# Reshaping a minibinder for a BadM/Rrf2 regulator

The target is a BadM/Rrf2 family transcriptional regulator: MKLTRYTDYALRVIIYLGSRDDGLSSIAEISALYDISRNNLMKVVQDLAHLGYVEAIRGRSGGIRLGRPARDINLGTLIRHTEKNQKLVDCTQCVIAPVCGLPGVLSEATRAFFAVLDKYTLADLLVQRRHFNDLLIFSDQ

The starting design is a 66-residue minibinder: DHFYSKKEVRAMKAEMRELAREWLEDEDDADIEKIFNLMFFYFGTAEEERPEFREIFDEVLAEVLA

Predicted complex (target, then binder):
């Protein structure tokens, strides 16, 4: 099972912004860190801002940051938003699509997947990430 | 009036050209207003600057599509 690239980018943005103490970040710096095109990040960040996960501050001293506390960002809710138009399995290419019952079983698996994610917030991830920030290099100094 | 100096306009246009070319390479989407709004967001542009920003954007888009 594989989440979309869009969700991967959204999670990278949110984790990055959440791992920063205070201050503003830019799409350009995140693009350089992860080697993700600015155009793809622009789309992701704009959507996250519309949903309230990111706050965009306009002006010369502006930038982006988390739009709500990390403890208030539920992972299940976030990933449902970013996967809104995606399925976990592409049934149009599945050779066993005539087999009765497969979509129902996969639906049950999907519900279980999100039931687990619903238990966690971004803050839960960042407790472990804070230790790793002391050991990891985000960019060459 | 004018919100941007000539130097700022040149720098903005250079970055806009790069972004527009990347967009066309990655997408077949011809939704010009979507591209405008993404760039307006990206540059952190204030709302009162929108008319002048639009003029700059239109010039760049014409150059890239020519």
């Amino acid at each position: 099972m594989k989440l979309t690239r869009y969700t991967d980018y959204a999670l990278r943005v949110i984790i990055y912004l959440g791992s920063r103490d205070d201050g503003l970040s830019s799409i350009a710096e995140i693009s350089a860190l992860y080697d993700i095109s600015r155009n793809n990040l622009m789309k992701v960040v704009q959507d996250l801002a519309h949903l309230g996960y990111v706050e965009a501050i306009r002006g010369r001293s502006g930038g982006i940051r988390l739009g709500r506390p990390a403890r208030d960002i539920n992972l299940g809710t976030l990933i449902r938003h970013t996967e809104k138009n995606q399925k976990l399995v592409d049934c149009t290419q599945c050779v066993i699509a005539p087999v009765c019952g497969l979509p129902g079983v996969l639906s049950e698996a999907t519900r279980a997947f999100f039931a687990v994610l619903d238990k966690y917030t971004l803050a839960d991830l960042l407790v472990q990430r804070r230790h790793f920030n002391d050991l990891l290099i985000f960019s060459d100094q | 009036d004018h919100f941007y100096s000539k130097k700022e306009v040149r720098a903005m246009k250079a970055e806009m050209r790069e972004l527009a070319r990347e967009w066309l390479e990655d997408e077949d989407d011809a939704d010009i207003e979507k591209i405008f709004n993404l760039m307006f967001f990206y540059f952190g542009t204030a709302e009162e600057e929108r008319p002048e920003f639009r003029e700059i954007f239109d010039e760049v888009l014409a150059e890239v599509l020519a």

The site on the target combines a nonpolar patch (Ile27, Met42, Val45, Ala49, Ala56), polar helix residues (Arg38, Asn39, Lys43, Gln46) and a loop carrying Arg58, Gly59 and Arg60.

All structures and binding outcomes here are computed, and none has been measured. Each mutant is made from and compared with the template, the best design so far. The first template is the starting design, which cannot be placed reliably on the target.

## 1. Tyrosine 42 to methionine

This replacement is a predicted loss for binding. It trades an aromatic ring in the binder's second helix for a flexible chain, but neither design docks clearly enough to show why that matters.

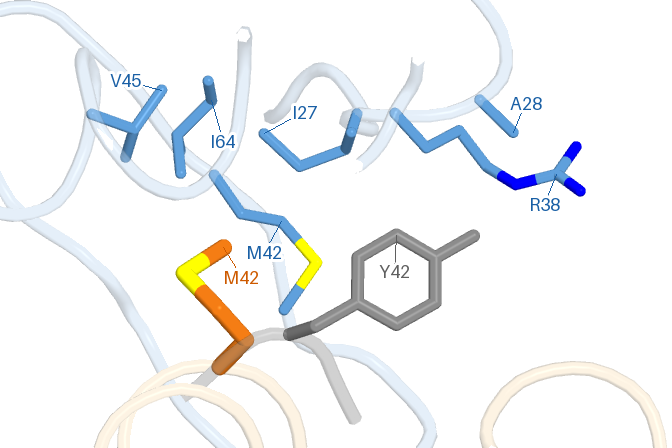
Tyrosine 42 to methionine, with the old side chain gray, the new one orange, and target residues including Ile27, Arg38 and Met42 blue. Throughout, dashed lines are the polar contacts of just the one model drawn; only those that persist from model to model count as bonds in the text.

## 2. Tryptophan 23 to glutamine, threonine 45 to aspartate

With both replacements introduced, predicted affinity falls. The binder's first helix loses a large ring, and the loop after its second helix gains a negative charge. The binding geometry remains uncertain, and neither change can be blamed alone.

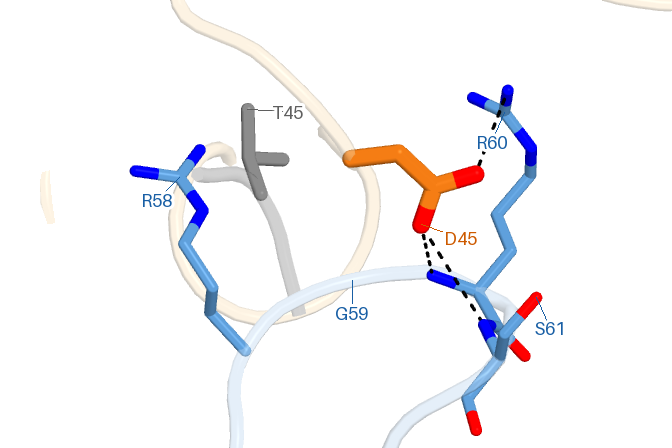
Threonine 45 to aspartate, with target Arg58, Gly59, Arg60 and Ser61.

## 3. Glutamate 8 to leucine, tryptophan 23 to lysine

This pair is expected to make a looser binder. Both replacements shift the first helix toward positive charge, which may suit a site rich in arginine poorly, though no dependable contacts support that inference.

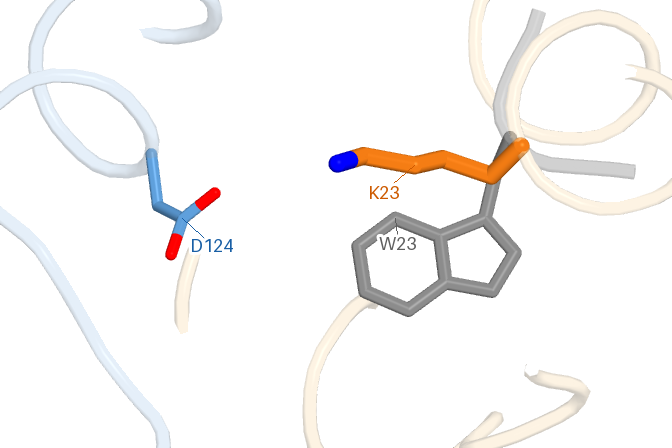
Tryptophan 23 to lysine, with target Asp124 and the old binder overlaid on the new pose.

## 4. Glutamate 47 to tyrosine

The computed result is a loss for binding. An acid in the binder's third helix becomes a neutral ring, but with no trustworthy placement the cause stays open.

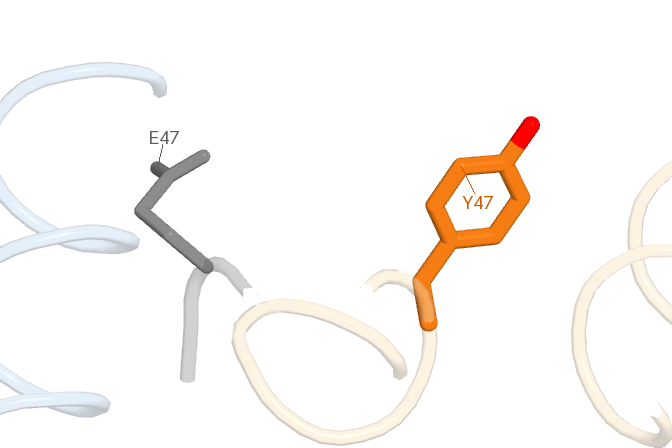
Glutamate 47 to tyrosine, with the old binder overlaid on the new pose and no target residue nearby.

## 5. Tryptophan 23 to arginine, glutamate 27 to aspartate

Modelled affinity drops with this pair. It adds positive charge to the first helix and shortens an acid in the following loop. The complex is again too uncertain to interpret, and the starting design remains the template.

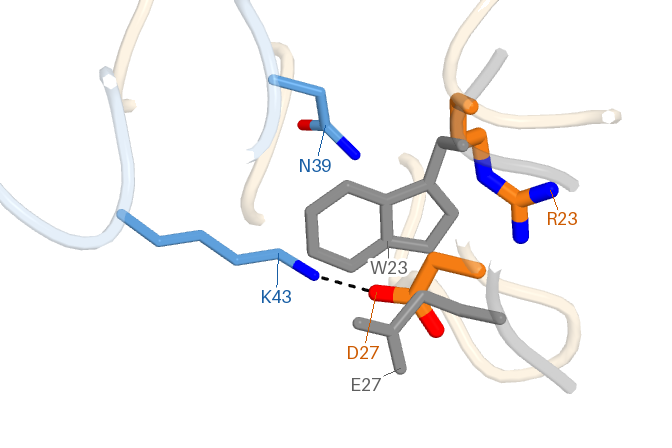
Tryptophan 23 to arginine and glutamate 27 to aspartate, with target Asn39 and Lys43.

## 6. Methionine 39 to tyrosine

This mutant is predicted to bind more tightly, and it becomes the template. A well-defined complex now emerges: Tyr39, on the binder's second helix, hydrogen-bonds to target Asn39 and rests against target Met42. Tyrosine plausibly suits this mixed surface by offering a hydroxyl to the amide and a ring to the methionine.

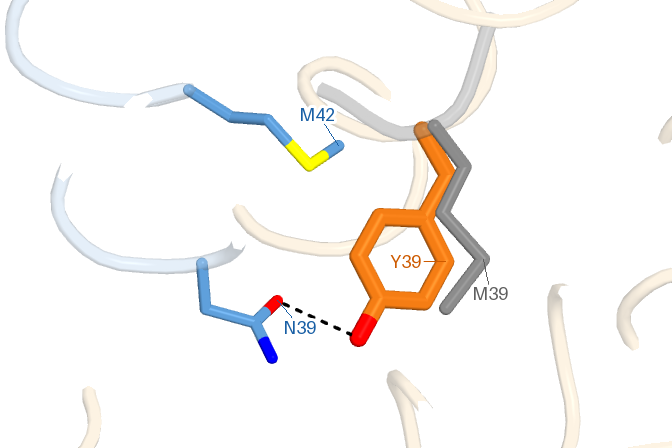
Methionine 39 to tyrosine, with target Asn39 and Met42.

## 7. Glutamate 22 to lysine

This charge reversal is a large predicted loss. In the template's first helix, Glu22 lies against target Ser37 and Asn39, hydrogen-bonding to the latter's side chain and backbone. With lysine, the binder no longer docks reliably. One possible reason is repulsion from nearby target Arg38.

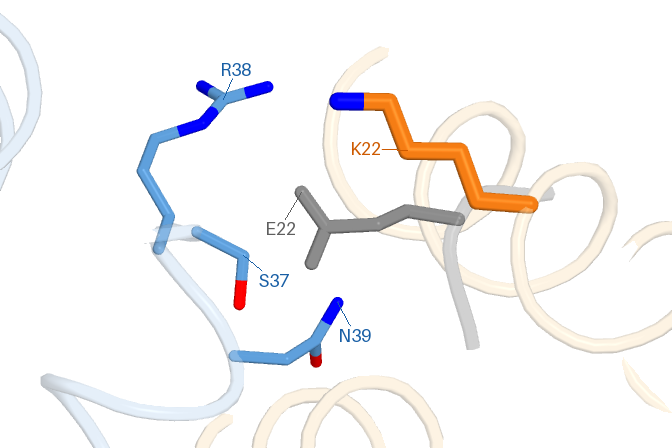
Glutamate 22 to lysine, overlaid on the earlier pose, with target Ser37, Arg38 and Asn39.

## 8. Tryptophan 23 to tyrosine, threonine 45 to valine

With these replacements, predicted affinity rises sharply, and both are carried forward. Where binder Trp23 only grazes target Asn39, Tyr23 settles against both Asn39 and Lys43. Binder Thr45 brushes target Arg58 and Gly59, while valine brushes only Arg58.

Elsewhere, binder Phe41 gains packing against target Val45 and Ala49, and the backbone of binder Phe3 hydrogen-bonds to target Arg60. Binder Glu22 gives up its hydrogen bonds and its contact with target Ser37, so these appear dispensable. The pair may seat the whole binder better, but neither replacement can take sole credit.

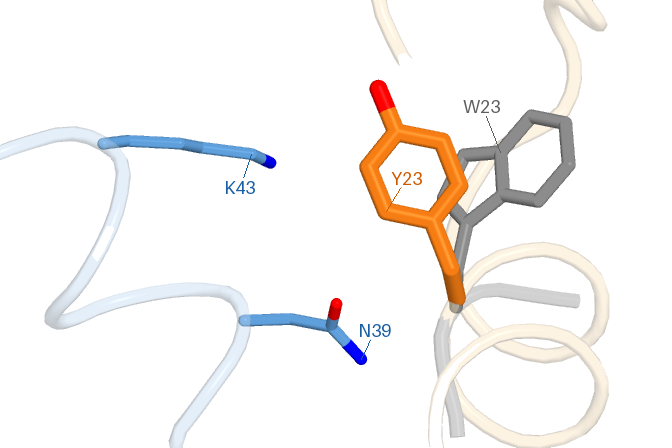
Tryptophan 23 to tyrosine, with target Asn39 and Lys43.

## 9. Aspartate 28 to proline

Proline is expected to make a tighter binder, and it joins the template. Neither residue holds a lasting contact with the target, but binder Leu38 now packs against target Gln46. Proline restricts backbone motion, so it may help indirectly by stiffening the loop between the first two helices.

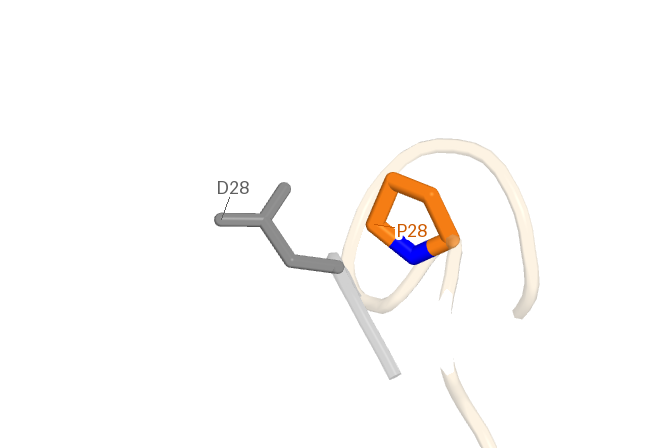
Aspartate 28 to proline, with no target residue close enough to draw.

## 10. Phenylalanine 41 to tyrosine, valine 45 to methionine

Together these are a modelled loss for binding. Phe41, on the binder's second helix, nestles among target Ile27, Val45, Gln46, Ala49 and Ala56; tyrosine keeps only Val45 and Ala56. In the binder's loop, Met45 turns a glancing contact with target Arg58 into a backbone hydrogen bond, while binder Glu47 loses its salt bridge to that arginine. The hydroxyl may fit the nonpolar patch badly, though this mutant cannot separate the effects.

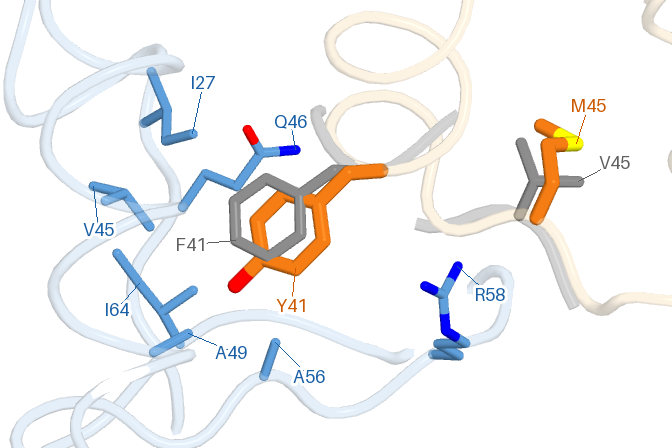
Phenylalanine 41 to tyrosine and valine 45 to methionine, with target residues including Val45, Ala56 and Arg58.

## 11. Tyrosine 23 to glutamate

Predicted affinity holds steady, and the template keeps tyrosine. Packing against target Asn39 and Lys43 gives way to a salt bridge with Lys43, while binder Glu27 loses its own bridge to that lysine. The two arrangements seem to serve about equally well.

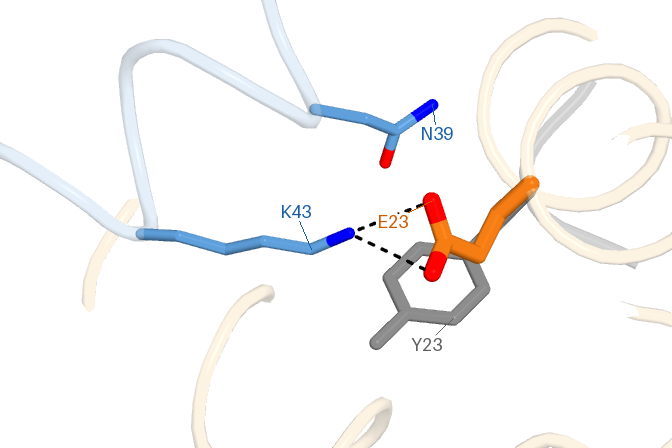
Tyrosine 23 to glutamate, with target Asn39 and Lys43.

## 12. Aspartate 26 to glutamate

This mutant is computed to be neither tighter nor looser, and is set aside. The replacement lengthens an acid at the end of the first helix, where neither version consistently reaches the target.

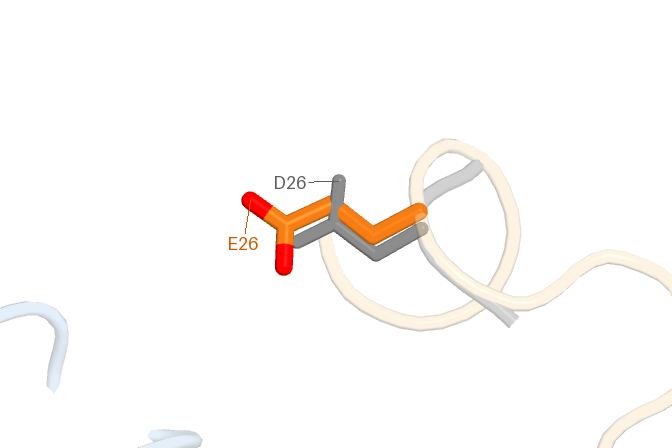
Aspartate 26 to glutamate, with no target residue in range.

## 13. Phenylalanine 40 to glutamine

This replacement is predicted to be binding-neutral and is not kept. Phe40, on the binder's second helix, only skims target Arg58, and glutamine makes no stable contact. Binder Glu47 also loses its salt bridge to Arg58, suggesting that losing this bridge alone does not explain mutant 10.

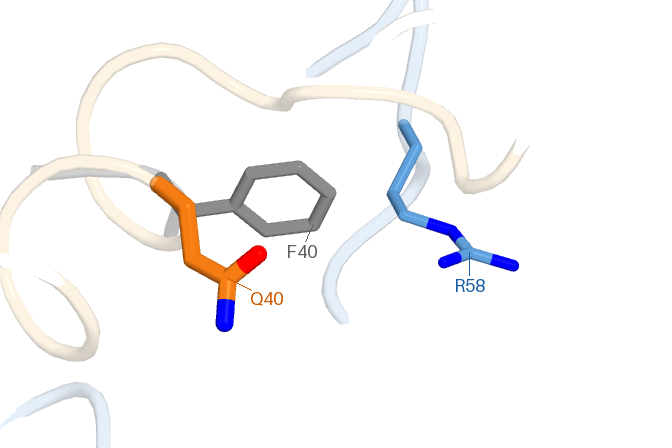
Phenylalanine 40 to glutamine, with target Arg58.

## 14. Phenylalanine 41 to tyrosine

With this replacement alone, modelled affinity falls steeply. Tyr41 retains none of phenylalanine's contacts with target Ile27, Val45, Gln46, Ala49 and Ala56. The only chemical difference is a hydroxyl, which is probably too bulky or too polar to bury here. The milder loss in mutant 10 suggests that binder Met45 partly compensates there.

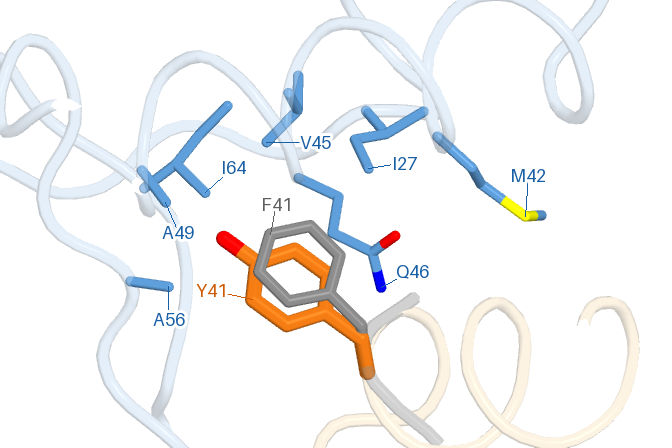
Phenylalanine 41 to tyrosine, with target residues including Ile27, Val45, Ala49 and Ala56.

## 15. Glutamate 27 to proline

This mutant is expected to bind far more loosely. The loop loses its salt bridge to target Lys43, proline finds no partner, and binder Tyr23 leaves target Asn39 and Lys43. New contacts from binder Glu22, Asp26 and Pro28 to target Arg38, Asn40 and Asn39, respectively, do not make up the difference. Consecutive prolines may bend the loop and shift the binder.

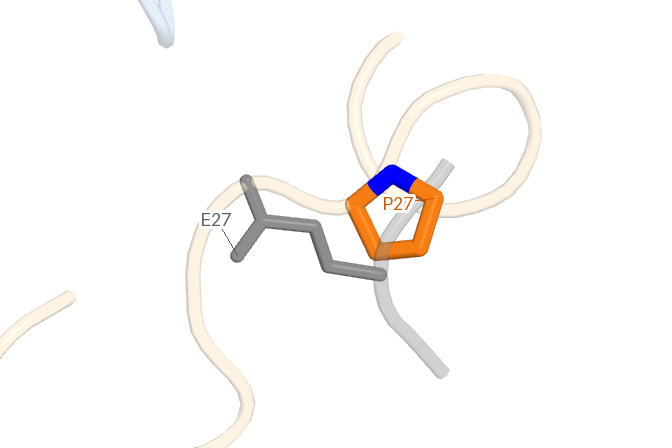
Glutamate 27 to proline, with the old binder overlaid on the new pose and no target residue nearby.

## 16. Glycine 44 to alanine

Alanine is binding-neutral in the prediction, so glycine stays. Either residue in this binder loop forms a backbone-to-backbone hydrogen bond with target Gly59, an interaction that needs no particular side chain.

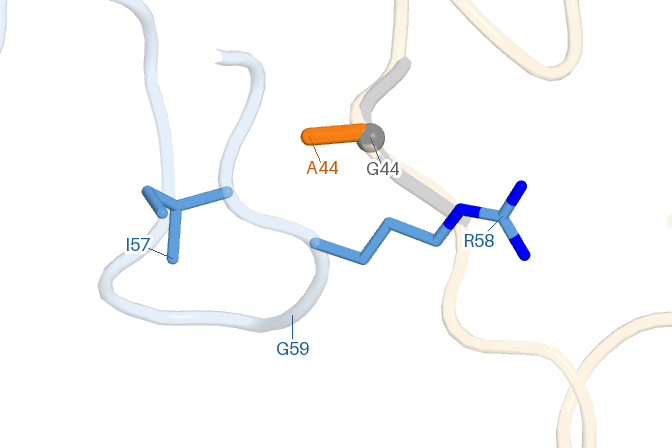
Glycine 44 to alanine, with target Ile57, Arg58 and Gly59.

## 17. Glycine 44 to isoleucine, alanine 46 to leucine

With both introduced, computed affinity is about the same, and the template stands. Binder Ile44 keeps the backbone bond to target Gly59 and adds contact with Gly62. Binder Leu46 lies against target Arg58 and Gly59, where alanine merely brushes Arg58. The contacts do not explain why this extra packing brings no gain.

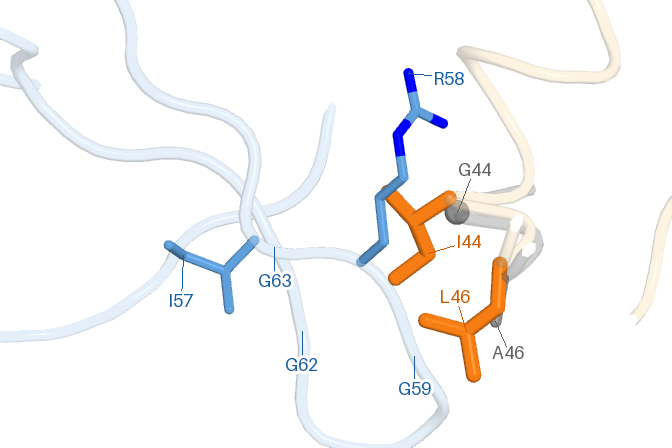
Glycine 44 to isoleucine and alanine 46 to leucine, with target residues including Arg58, Gly59 and Gly62.

## What this target wants from a binder

The best design is mutant 9, carrying Tyr23, Pro28, Tyr39 and Val45: DHFYSKKEVRAMKAEMRELAREYLEDEPDADIEKIFNLYFFYFGVAEEERPEFREIFDEVLAEVLA

It forms a confidently modelled complex and is predicted to bind far better than the start.

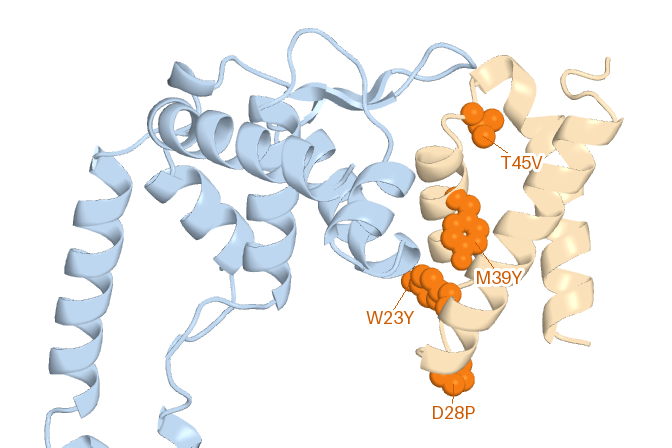
The final complex, with the target pale blue, the binder pale orange and side chains that differ from the start as orange spheres.

The predictions favor a largely aromatic face on the binder's second helix. Phe41 covers the nonpolar patch, while Leu38, Tyr39 and Tyr42 gather around target Met42, with Tyr39 also hydrogen-bonding to target Asn39. From the first helix, binder Leu19 and Tyr23 add packing, although glutamate serves about as well at position 23.

Around this core, the modelled interface pairs binder acids with target bases: Glu8 with Arg60, Glu15 and Glu18 with Arg38, Glu27 with Lys43, and Glu47 with Arg58, though that last bridge appears expendable. The backbones of binder Phe3 and Gly44 hold the target's loop.

On the binder, the predictions favor proline at 28 but not beside it at 27, and they argue against a hydroxyl at 41 or lysine at 22. Extra bulk at 44 and 46 is tolerated without any predicted benefit.